# Side-chain swaps in an antibody against a DUF1905 protein

The starting design was an antibody Fv, the paired heavy-chain and light-chain variable domains, set against a DUF1905 domain-containing protein from the Terrabacteria group.

Target sequence: MHIVFDGEIIFWRGPAPWYFVTVPEVESREIKAISNVVTYGWGVIPVRVRIGDTEWKTSLFPKDDRYLVPIKADIRKAEQLEEGDEVTVELEIQE

Starting design: VH: DVQLQESGPGLVKPSQSLSLTCTVTGYSLLNRVNSNWIRQFPGNKLEWMGYINGRGSTNYNPSLKSRISITRDTSKNQFFLQLNSVTTEDTATYYCAIANVDSQYWGQGTLVTVSA VL: DIVLTQSPTIMSVSPGEKVTLTCSASSSSDYDEFYWYQQKPGSSPKVWIYSIIFLASGVPARFSGSGSGTSYSLTISSMEAEDAASYFCLQVNEYPNTFGGGTKLELK

Predicted starting complex, target first:
């Protein structure tokens, strides 16, 4: 499954700070619909992500009936990303 | 209210097969759920054994792959574990668990003792 | 297989003290997915923290999770009697998914 969407980089305030892009509601429902065939045994959904020229592997973080795409520090540095930036995100969900 | 209950023989002889049933109420196995078997050995070590997903596809721990089979009967909302050629080292508490994106439900566990 | 090491095996803590439980992975993966489970005697394990940082439903706010790469932690800001239990970490980054050996947290 290939999904492309635009989203804003958000900052999660917690004991360890995290940056995310929220997958939109429609796309989140599409991902949830196939999750039973693409997850490990615990609901973890592995994905390949691309923003700009950078591609990496991660897992989707489920939250509030949506999915969050974690954006690690090395990715943010490579693409010069900050909280509030709008980005185009490409997801590939491996089966 | 979701409940999982393990059932099966509590005592199995070496070289025989261990067969367990997980009965699920309050949640459909046809929906977005992975159905897992986990065991906990004496001394509390946990081992993930494998799962069957909502489309009937399985994934097994490689250490068990030649001996394990996980199946389901969606009309009865049950899934099953078969472990062949057991030894005393397979003595453990066996748990069934279902997971989806935002929830996990575990059974209470059933002790299976393998002894002559 | 990824080996998860939890040390110490037993930890005794006084009420109100900060607790940090650690889990070290033998290698890192492209994915950062870590779970924590709480288990009390006679009960099945219960998911406590999912996706490294999120509390499972009903988990008190005094709990938090952190970590990345090969080092992960569960923190209790102020120990309470009901927190005495065994805690297990789980990695779901590679097959086979593996649990840590656990830390038994006791009230001093």
């Amino acid at each position: 499954m290939h999904i492309v969407f635009d989203g804003e980089i958000i900052f999660w305030r917690g004991p360890a700070p995290w940056y995310f892009v929220t997958v939109p509601e429609v796309e989140s429902r599409e991902i949830k619909a196939i999750s039973n065939v693409v997850t490990y045994g615990w609901g973890v959904i592995p994905v390949r992500v691309r923003i700009g020229d950078t591609e990496w592997k991660t897992s989707l973080f489920p939250k509030d009936d949506r999915y969050l795409v974690p954006i690690k520090a090395d990715i943010r540095k490579a693409e010069q990303l900050e909280e509030g930036d709008e980005v185009t995100v490409e997801l590939e969900i491996q089966e | 209210d979701v409940q999982l209950q393990e059932s099966g023989p509590g005592l199995v002889k070496p070289s025989q097969s261990l067969s367990l049933t997980c009965t699920v109420t309050g949640y459909s196995l046809l929906n977005r759920v992975n159905s897992n078997w986990i065991r906990q050995f004496p001394g509390n070590k946990l081992e993930w054994m494998g799962y069957i997903n909502g489309r009937g596809s399985t994934n097994y721990n490689p250490s068990l792959k030649s001996r394990i089979s996980i199946t389901r009967d969606t009309s009865k909302n049950q899934f099953f574990l078969q472990l062949n050629s057991v030894t005393t080292e397979d003595t453990a508490t066996y748990y069934c668990a279902i997971a989806n994106v935002d929830s996990q439900y575990w059974g209470q566990g059933t002790l299976v003792t393998v002894s002559a | 297989d990824i080996v998860l090491t939890q040390s110490p095996t037993i930890m005794s803590v006084s009420p109100g003290e900060k607790v940090t439980l650690t889990c070290s992975a033998s290698s890192s993966s492209d994915y950062d997915e870590f779970y924590w489970y709480q288990q009390k005697p006679g009960s099945s394990p219960k998911v406590w923290i999912y996706s490294i940082i999120f509390l499972a439903s009903g988990v008190p706010a005094r709990f938090s999770g952190s970590g990345s790469g090969t080092s992960y932690s569960l923190t209790i800001s102020s120990m309470e009697a009901e927190d005495a239990a065994s805690y297990f970490c789980l990695q779901v980054n590679e097959y086979p998914n593996t649990f840590g050996g656990g830390t038994k947290l006791e009230l001093k």

Every complex here was modeled, so structures and binding outcomes alike are predictions, not measurements. Numbering runs sequentially along each chain.

Both antibody chains surrounded W42, in a target loop. The light-chain CDR-L2 loop lay against target aromatics W12, W18, F20 and F61, while heavy-chain R32 met target helix residues A33 and N36. This design was the first baseline, the best so far, on which each trial was built and judged.

## Trial 1: light-chain Y50S + F54L

These swaps brought a large predicted loss. Y50 had rested on target P62 and hydrogen-bonded to its backbone, while F54 lay against target W12, F61 and K63. Serine lacks tyrosine's reach and leucine lacks a flat ring, which may have loosened the fit. The variant had no reliable pose, so its contacts could not be read.

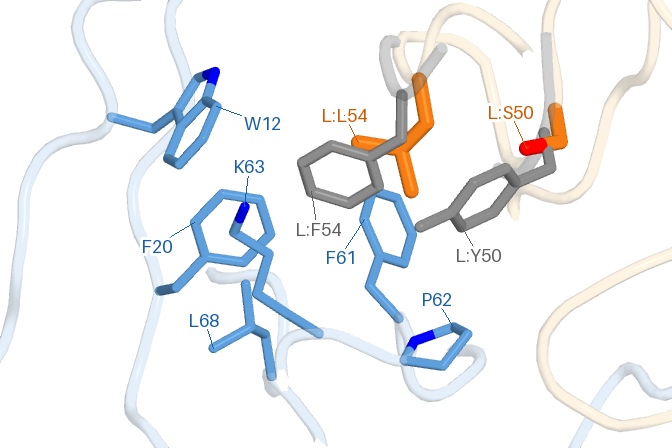
Light-chain Y50S + F54L near target W12, F61, P62 and K63, with old side chains gray, new ones orange and target residues blue. These views use one predicted model apiece and draw its polar contacts as dashes; the text follows the consensus of the predictions, so the two can differ.

## Trial 2: heavy-chain R32K + light-chain Y95G

The pair scored far above the baseline and replaced it. Lysine kept arginine's contact with target N36 but left A33, and glycine gave up tyrosine's packing on target Y40. Elsewhere, heavy-chain W48 reached target W42, and light-chain Y31 formed a backbone-to-backbone hydrogen bond with target S59. Removing bulk perhaps let the interface settle, though neither swap can be credited alone.

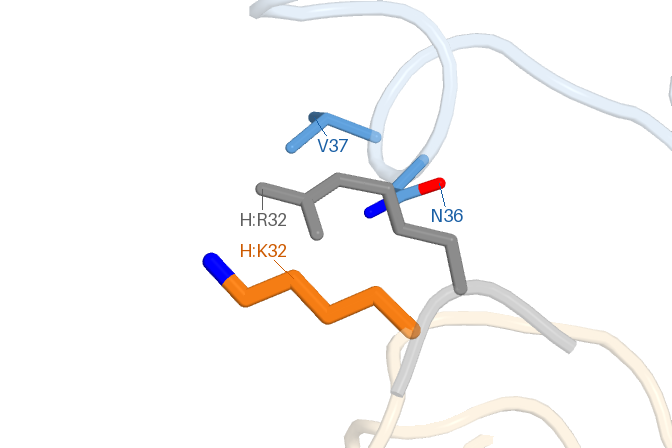
Heavy-chain R32K beside target N36 and V37, with the old binder laid onto the new pose.

## Trial 3: heavy-chain A99N + light-chain E33F

Computed binding went down sharply. N99 still touched target W42, and F33 added target S59 to glutamate's contacts with V44 and F61. However, heavy-chain V101 lost its backbone hydrogen bond to W42, and heavy-chain D102 came near the like-charged target D65. The larger side chains may have displaced their neighbors.

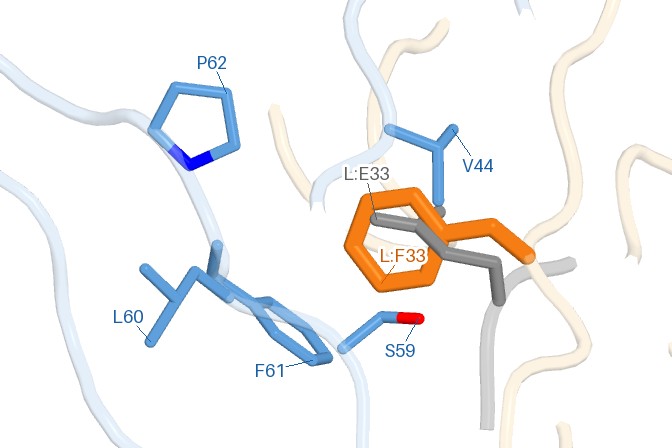
Light-chain E33F beside target V44, S59 and F61.

## Trial 4: light-chain I52F + F54Y

The predicted effect was strongly negative. I52 had fitted against target W18 and F61, and F54 against W12, F61, K63 and L68. An extra ring or hydroxyl could crowd this largely hydrophobic patch, but no trustworthy pose emerged to check that idea.

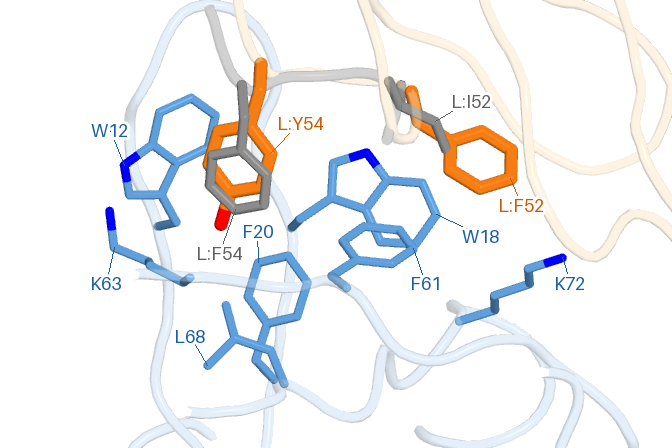
Light-chain I52F + F54Y among target W12, W18, F61 and L68.

## Trial 5: heavy-chain V101T + light-chain D32Q + I53F

By the model, this variant was much less likely to bind. T101 moved to target I45 and Y67, losing valine's backbone hydrogen bond to W42. Neutral Q32 gave up aspartate's salt bridge with target K72 and hydrogen bond to T58. F53 added target F61 to its aromatic neighbors, apparently without offsetting those losses.

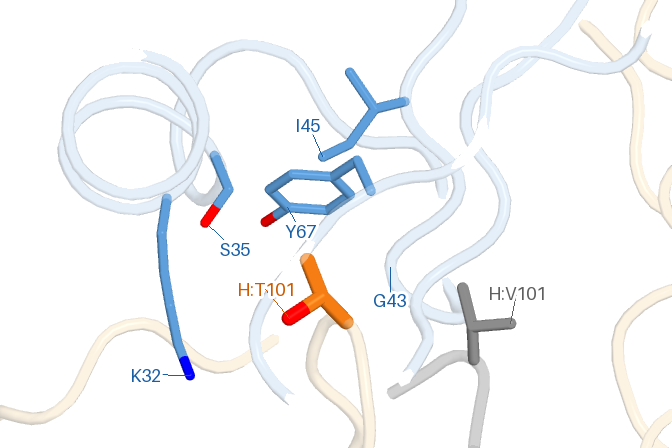
Heavy-chain V101T near target G43, I45 and Y67, with the old binder laid onto the new pose.

## Trial 6: heavy-chain K32H + light-chain Y31L + S51L

This combination scored far below the baseline. Y31 had lain across target V44, P46 and K57 and hydrogen-bonded through its backbone to S59, whereas L31 held no lasting contact. The ring may have been positioning that backbone. H32 only grazed target N36, while L51 added target V44 to serine's contact with F61.

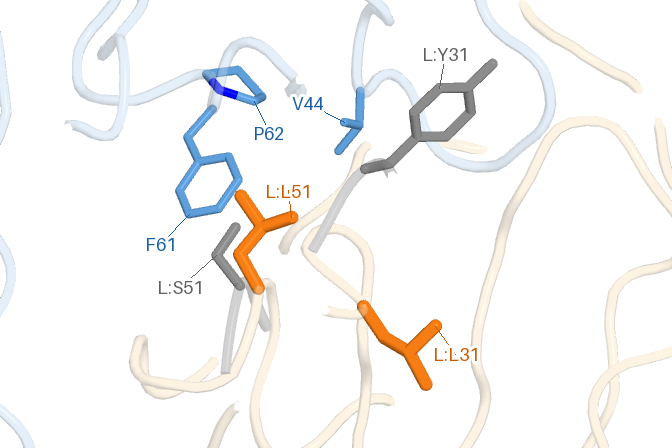
Light-chain Y31L + S51L with target V44, F61 and P62, the old binder laid onto the new pose.

## Trial 7: heavy-chain K32R + light-chain E94D + P96I

A large predicted loss followed. Arginine touched target V37 as well as N36, but the shorter D94 lost glutamate's salt bridge with target K57. Neither P96 nor I96 engaged the target steadily, so any effect there was probably indirect, since proline restricts a loop's shape.

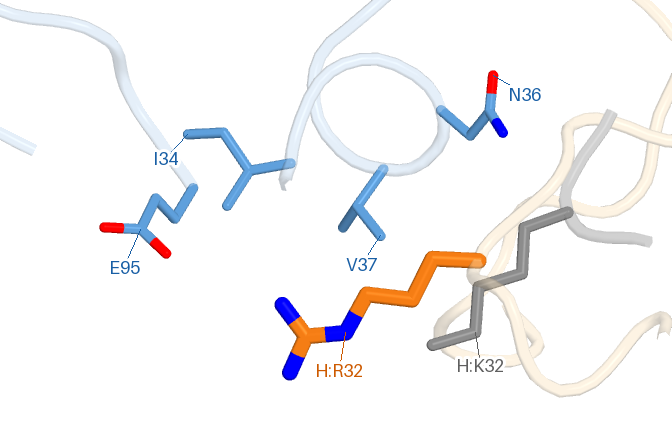
Heavy-chain K32R beside target N36 and V37.

## Trial 8: heavy-chain Y51F + light-chain Y35R + I53N

Computed binding went down steeply. Y51 had touched target G41, Y35 had met W42, and I53 had nestled among W12, W18 and F20. Placing charged or polar groups against those hydrophobic rings was plausibly costly, although the pose was too uncertain to show new contacts.

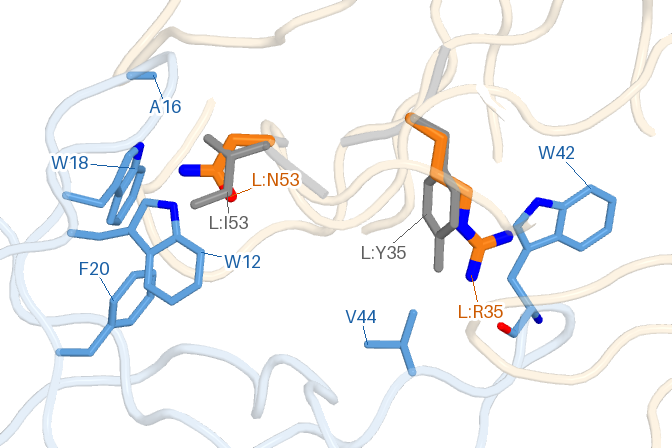
Light-chain Y35R + I53N near target W12, W18, F20 and W42, with the variant laid onto the earlier design's pose.

## Trial 9: heavy-chain K32N + N34L + V101G

These swaps gave a predicted gain and became the baseline. N32 kept the contact with target N36 and added a hydrogen bond to the backbone of A33. L34 spread over target N36, T39 and G41, where asparagine had touched only G41. G101 lost valine's packing and backbone hydrogen bond, but neighboring heavy-chain D102 reached target P62. A better fit along the helix and loop may have outweighed the loss, though no swap was tested alone.

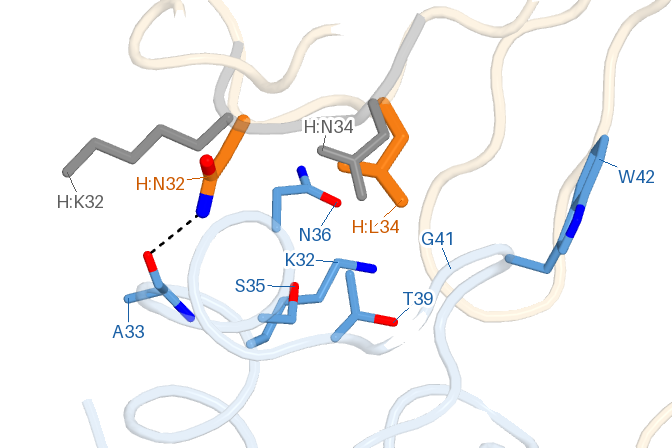
Heavy-chain K32N + N34L along target A33, N36, T39 and G41, with the old binder laid onto the new pose.

## Trial 10: heavy-chain L34S + light-chain S29D

The variant scored below the baseline. S34 traded leucine's broad packing for a hydrogen bond to the backbone of target W42, while light-chain Y35 lost its own bond to that backbone. Light-chain position 29 had no stable contact before or after, making the lost leucine the likelier cause.

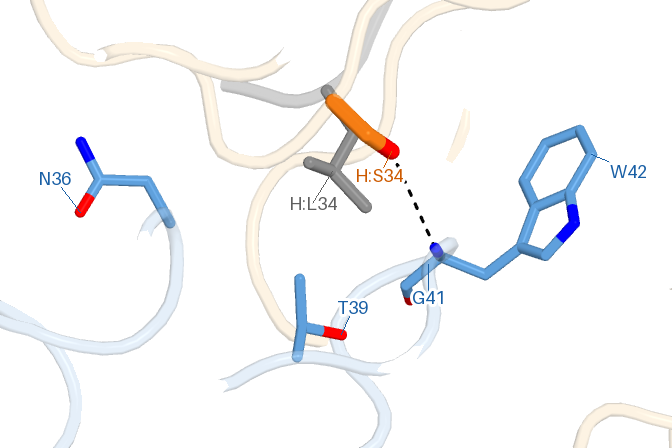
Heavy-chain L34S beside target N36, T39, G41 and W42.

## Trial 11: heavy-chain N32K + L34S

The predicted effect was negative. K32 lacked asparagine's hydrogen bond to target A33, and S34 touched only target G41. L34S had now accompanied a decline with different partners, suggesting that serine was too small to cover this stretch.

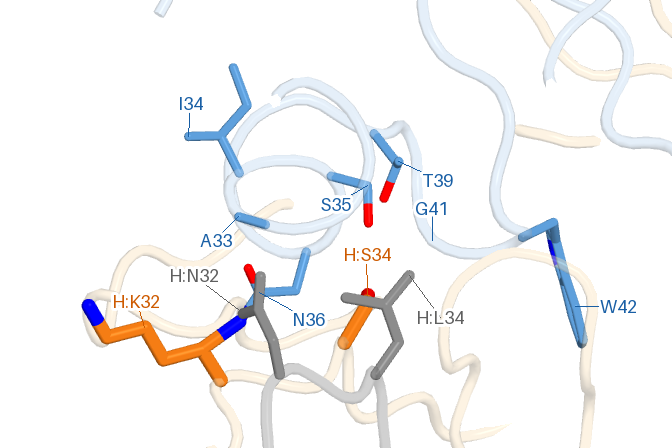
Heavy-chain N32K + L34S along target A33, N36, T39 and G41.

## Trial 12: heavy-chain N100Y + light-chain P96I

The model made this pair far less likely to bind. Tyrosine, like asparagine, merely brushed target K32, and light-chain position 96 again had no consistent contact, so direct contacts explained little. Elsewhere, light-chain E33 left target S59 and F61, and light-chain V92 left W42, hinting at shifted loops.

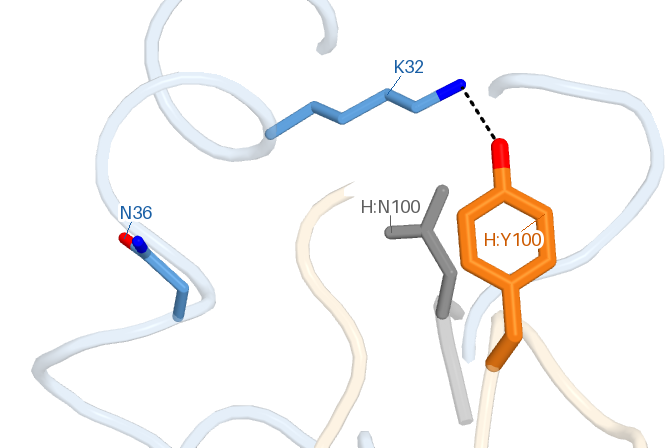
Heavy-chain N100Y near target K32 and N36.

## Trial 13: light-chain E33F + I53L + N97P

Computed binding went down markedly. F33 touched the same target residues as glutamate. L53, branched differently from isoleucine, exchanged target W12 for F61. P97 still met target W42 but lacked asparagine's hydrogen bond to it. Any of these could have contributed.

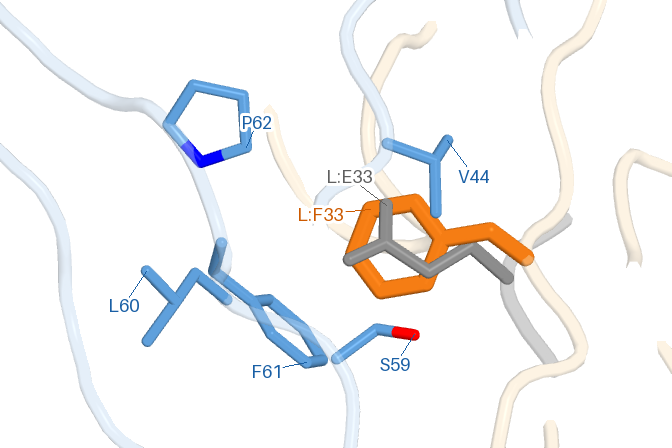
Light-chain E33F against target V44, S59 and F61.

## Trial 14: heavy-chain A99N + S103D + light-chain I53L

The predicted loss was large. N99 added a hydrogen bond to the backbone of target W42, but light-chain N97 lost its bond to that residue. L53 again let go of target W12. Heavy-chain position 103 stayed unengaged, while neighboring D102 left target P62 and paired with target K32, close to the like-charged D65. The new polar contacts apparently did not repay what was disturbed.

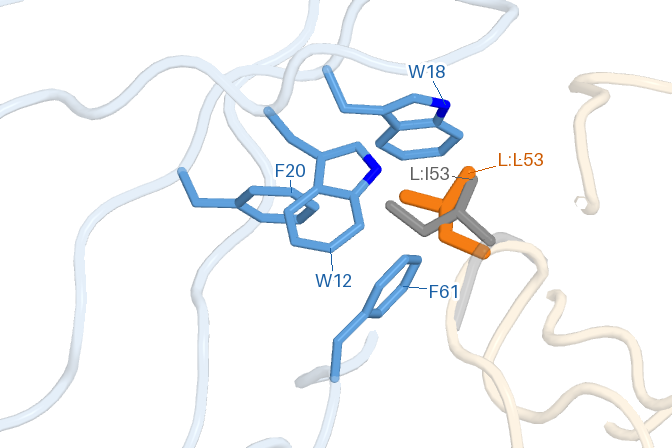
Light-chain I53L among target W12, W18, F20 and F61.

## Trial 15: heavy-chain N53T + light-chain S51M

This pair scored below the baseline. The shorter T53 lost asparagine's hydrogen bond to the backbone of target N36. M51 reached target V44 as well as F61, but light-chain E33 came away from S59 and F61, perhaps crowded out.

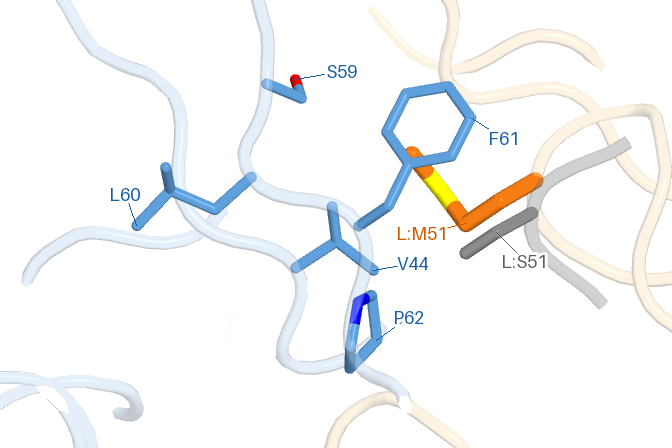
Light-chain S51M near target V44, S59 and F61.

## The best design

The trial 9 design remained the best, carrying heavy-chain R32N + N34L + V101G and light-chain Y95G. It scored far above the start, with a confidently predicted interface.

Final design: VH: DVQLQESGPGLVKPSQSLSLTCTVTGYSLLNNVLSNWIRQFPGNKLEWMGYINGRGSTNYNPSLKSRISITRDTSKNQFFLQLNSVTTEDTATYYCAIANGDSQYWGQGTLVTVSA VL: DIVLTQSPTIMSVSPGEKVTLTCSASSSSDYDEFYWYQQKPGSSPKVWIYSIIFLASGVPARFSGSGSGTSYSLTISSMEAEDAASYFCLQVNEGPNTFGGGTKLELK

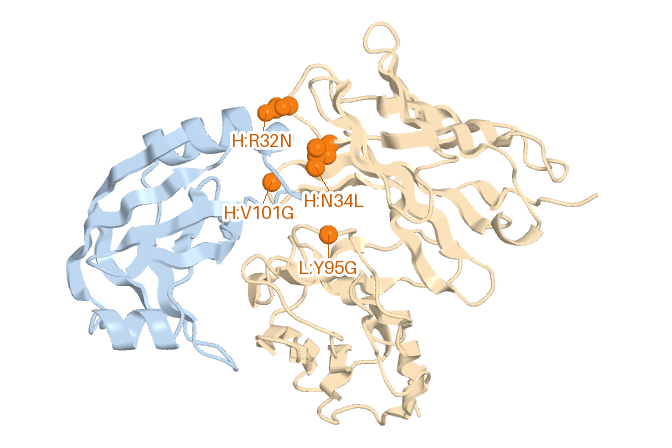
The whole final complex, with the target pale blue, the binder pale orange and side chains that differ from the start as orange spheres.

## What this target wants

Because swaps came in groups, preferences at single positions are inferences. The predictions favor enclosing target W42 with heavy-chain I38, a small A99 and W106, plus light-chain L90 and V92, while light-chain Y35 and N97 supply hydrogen bonds.

On the target's aromatic patch, they favor the closely fitted hydrophobic side chains of light-chain I52, I53 and F54, with Y50 and a small S51 alongside. Light-chain Y31 suits target P46, K57 and S59, and glutamate appears preferable to phenylalanine at light-chain 33. Along the target helix and following loop, they favor asparagines at heavy-chain 32 and 53 to bond with the backbone, and leucine at heavy-chain 34 for packing.

The predictions argue against resizing the light-chain residues on the aromatic patch, adding polarity there, shrinking heavy-chain L34 to serine or replacing light-chain P96. They also discourage bulk for its own sake: both predicted gains included a swap to glycine, while larger side chains often added contacts in designs that scored lower.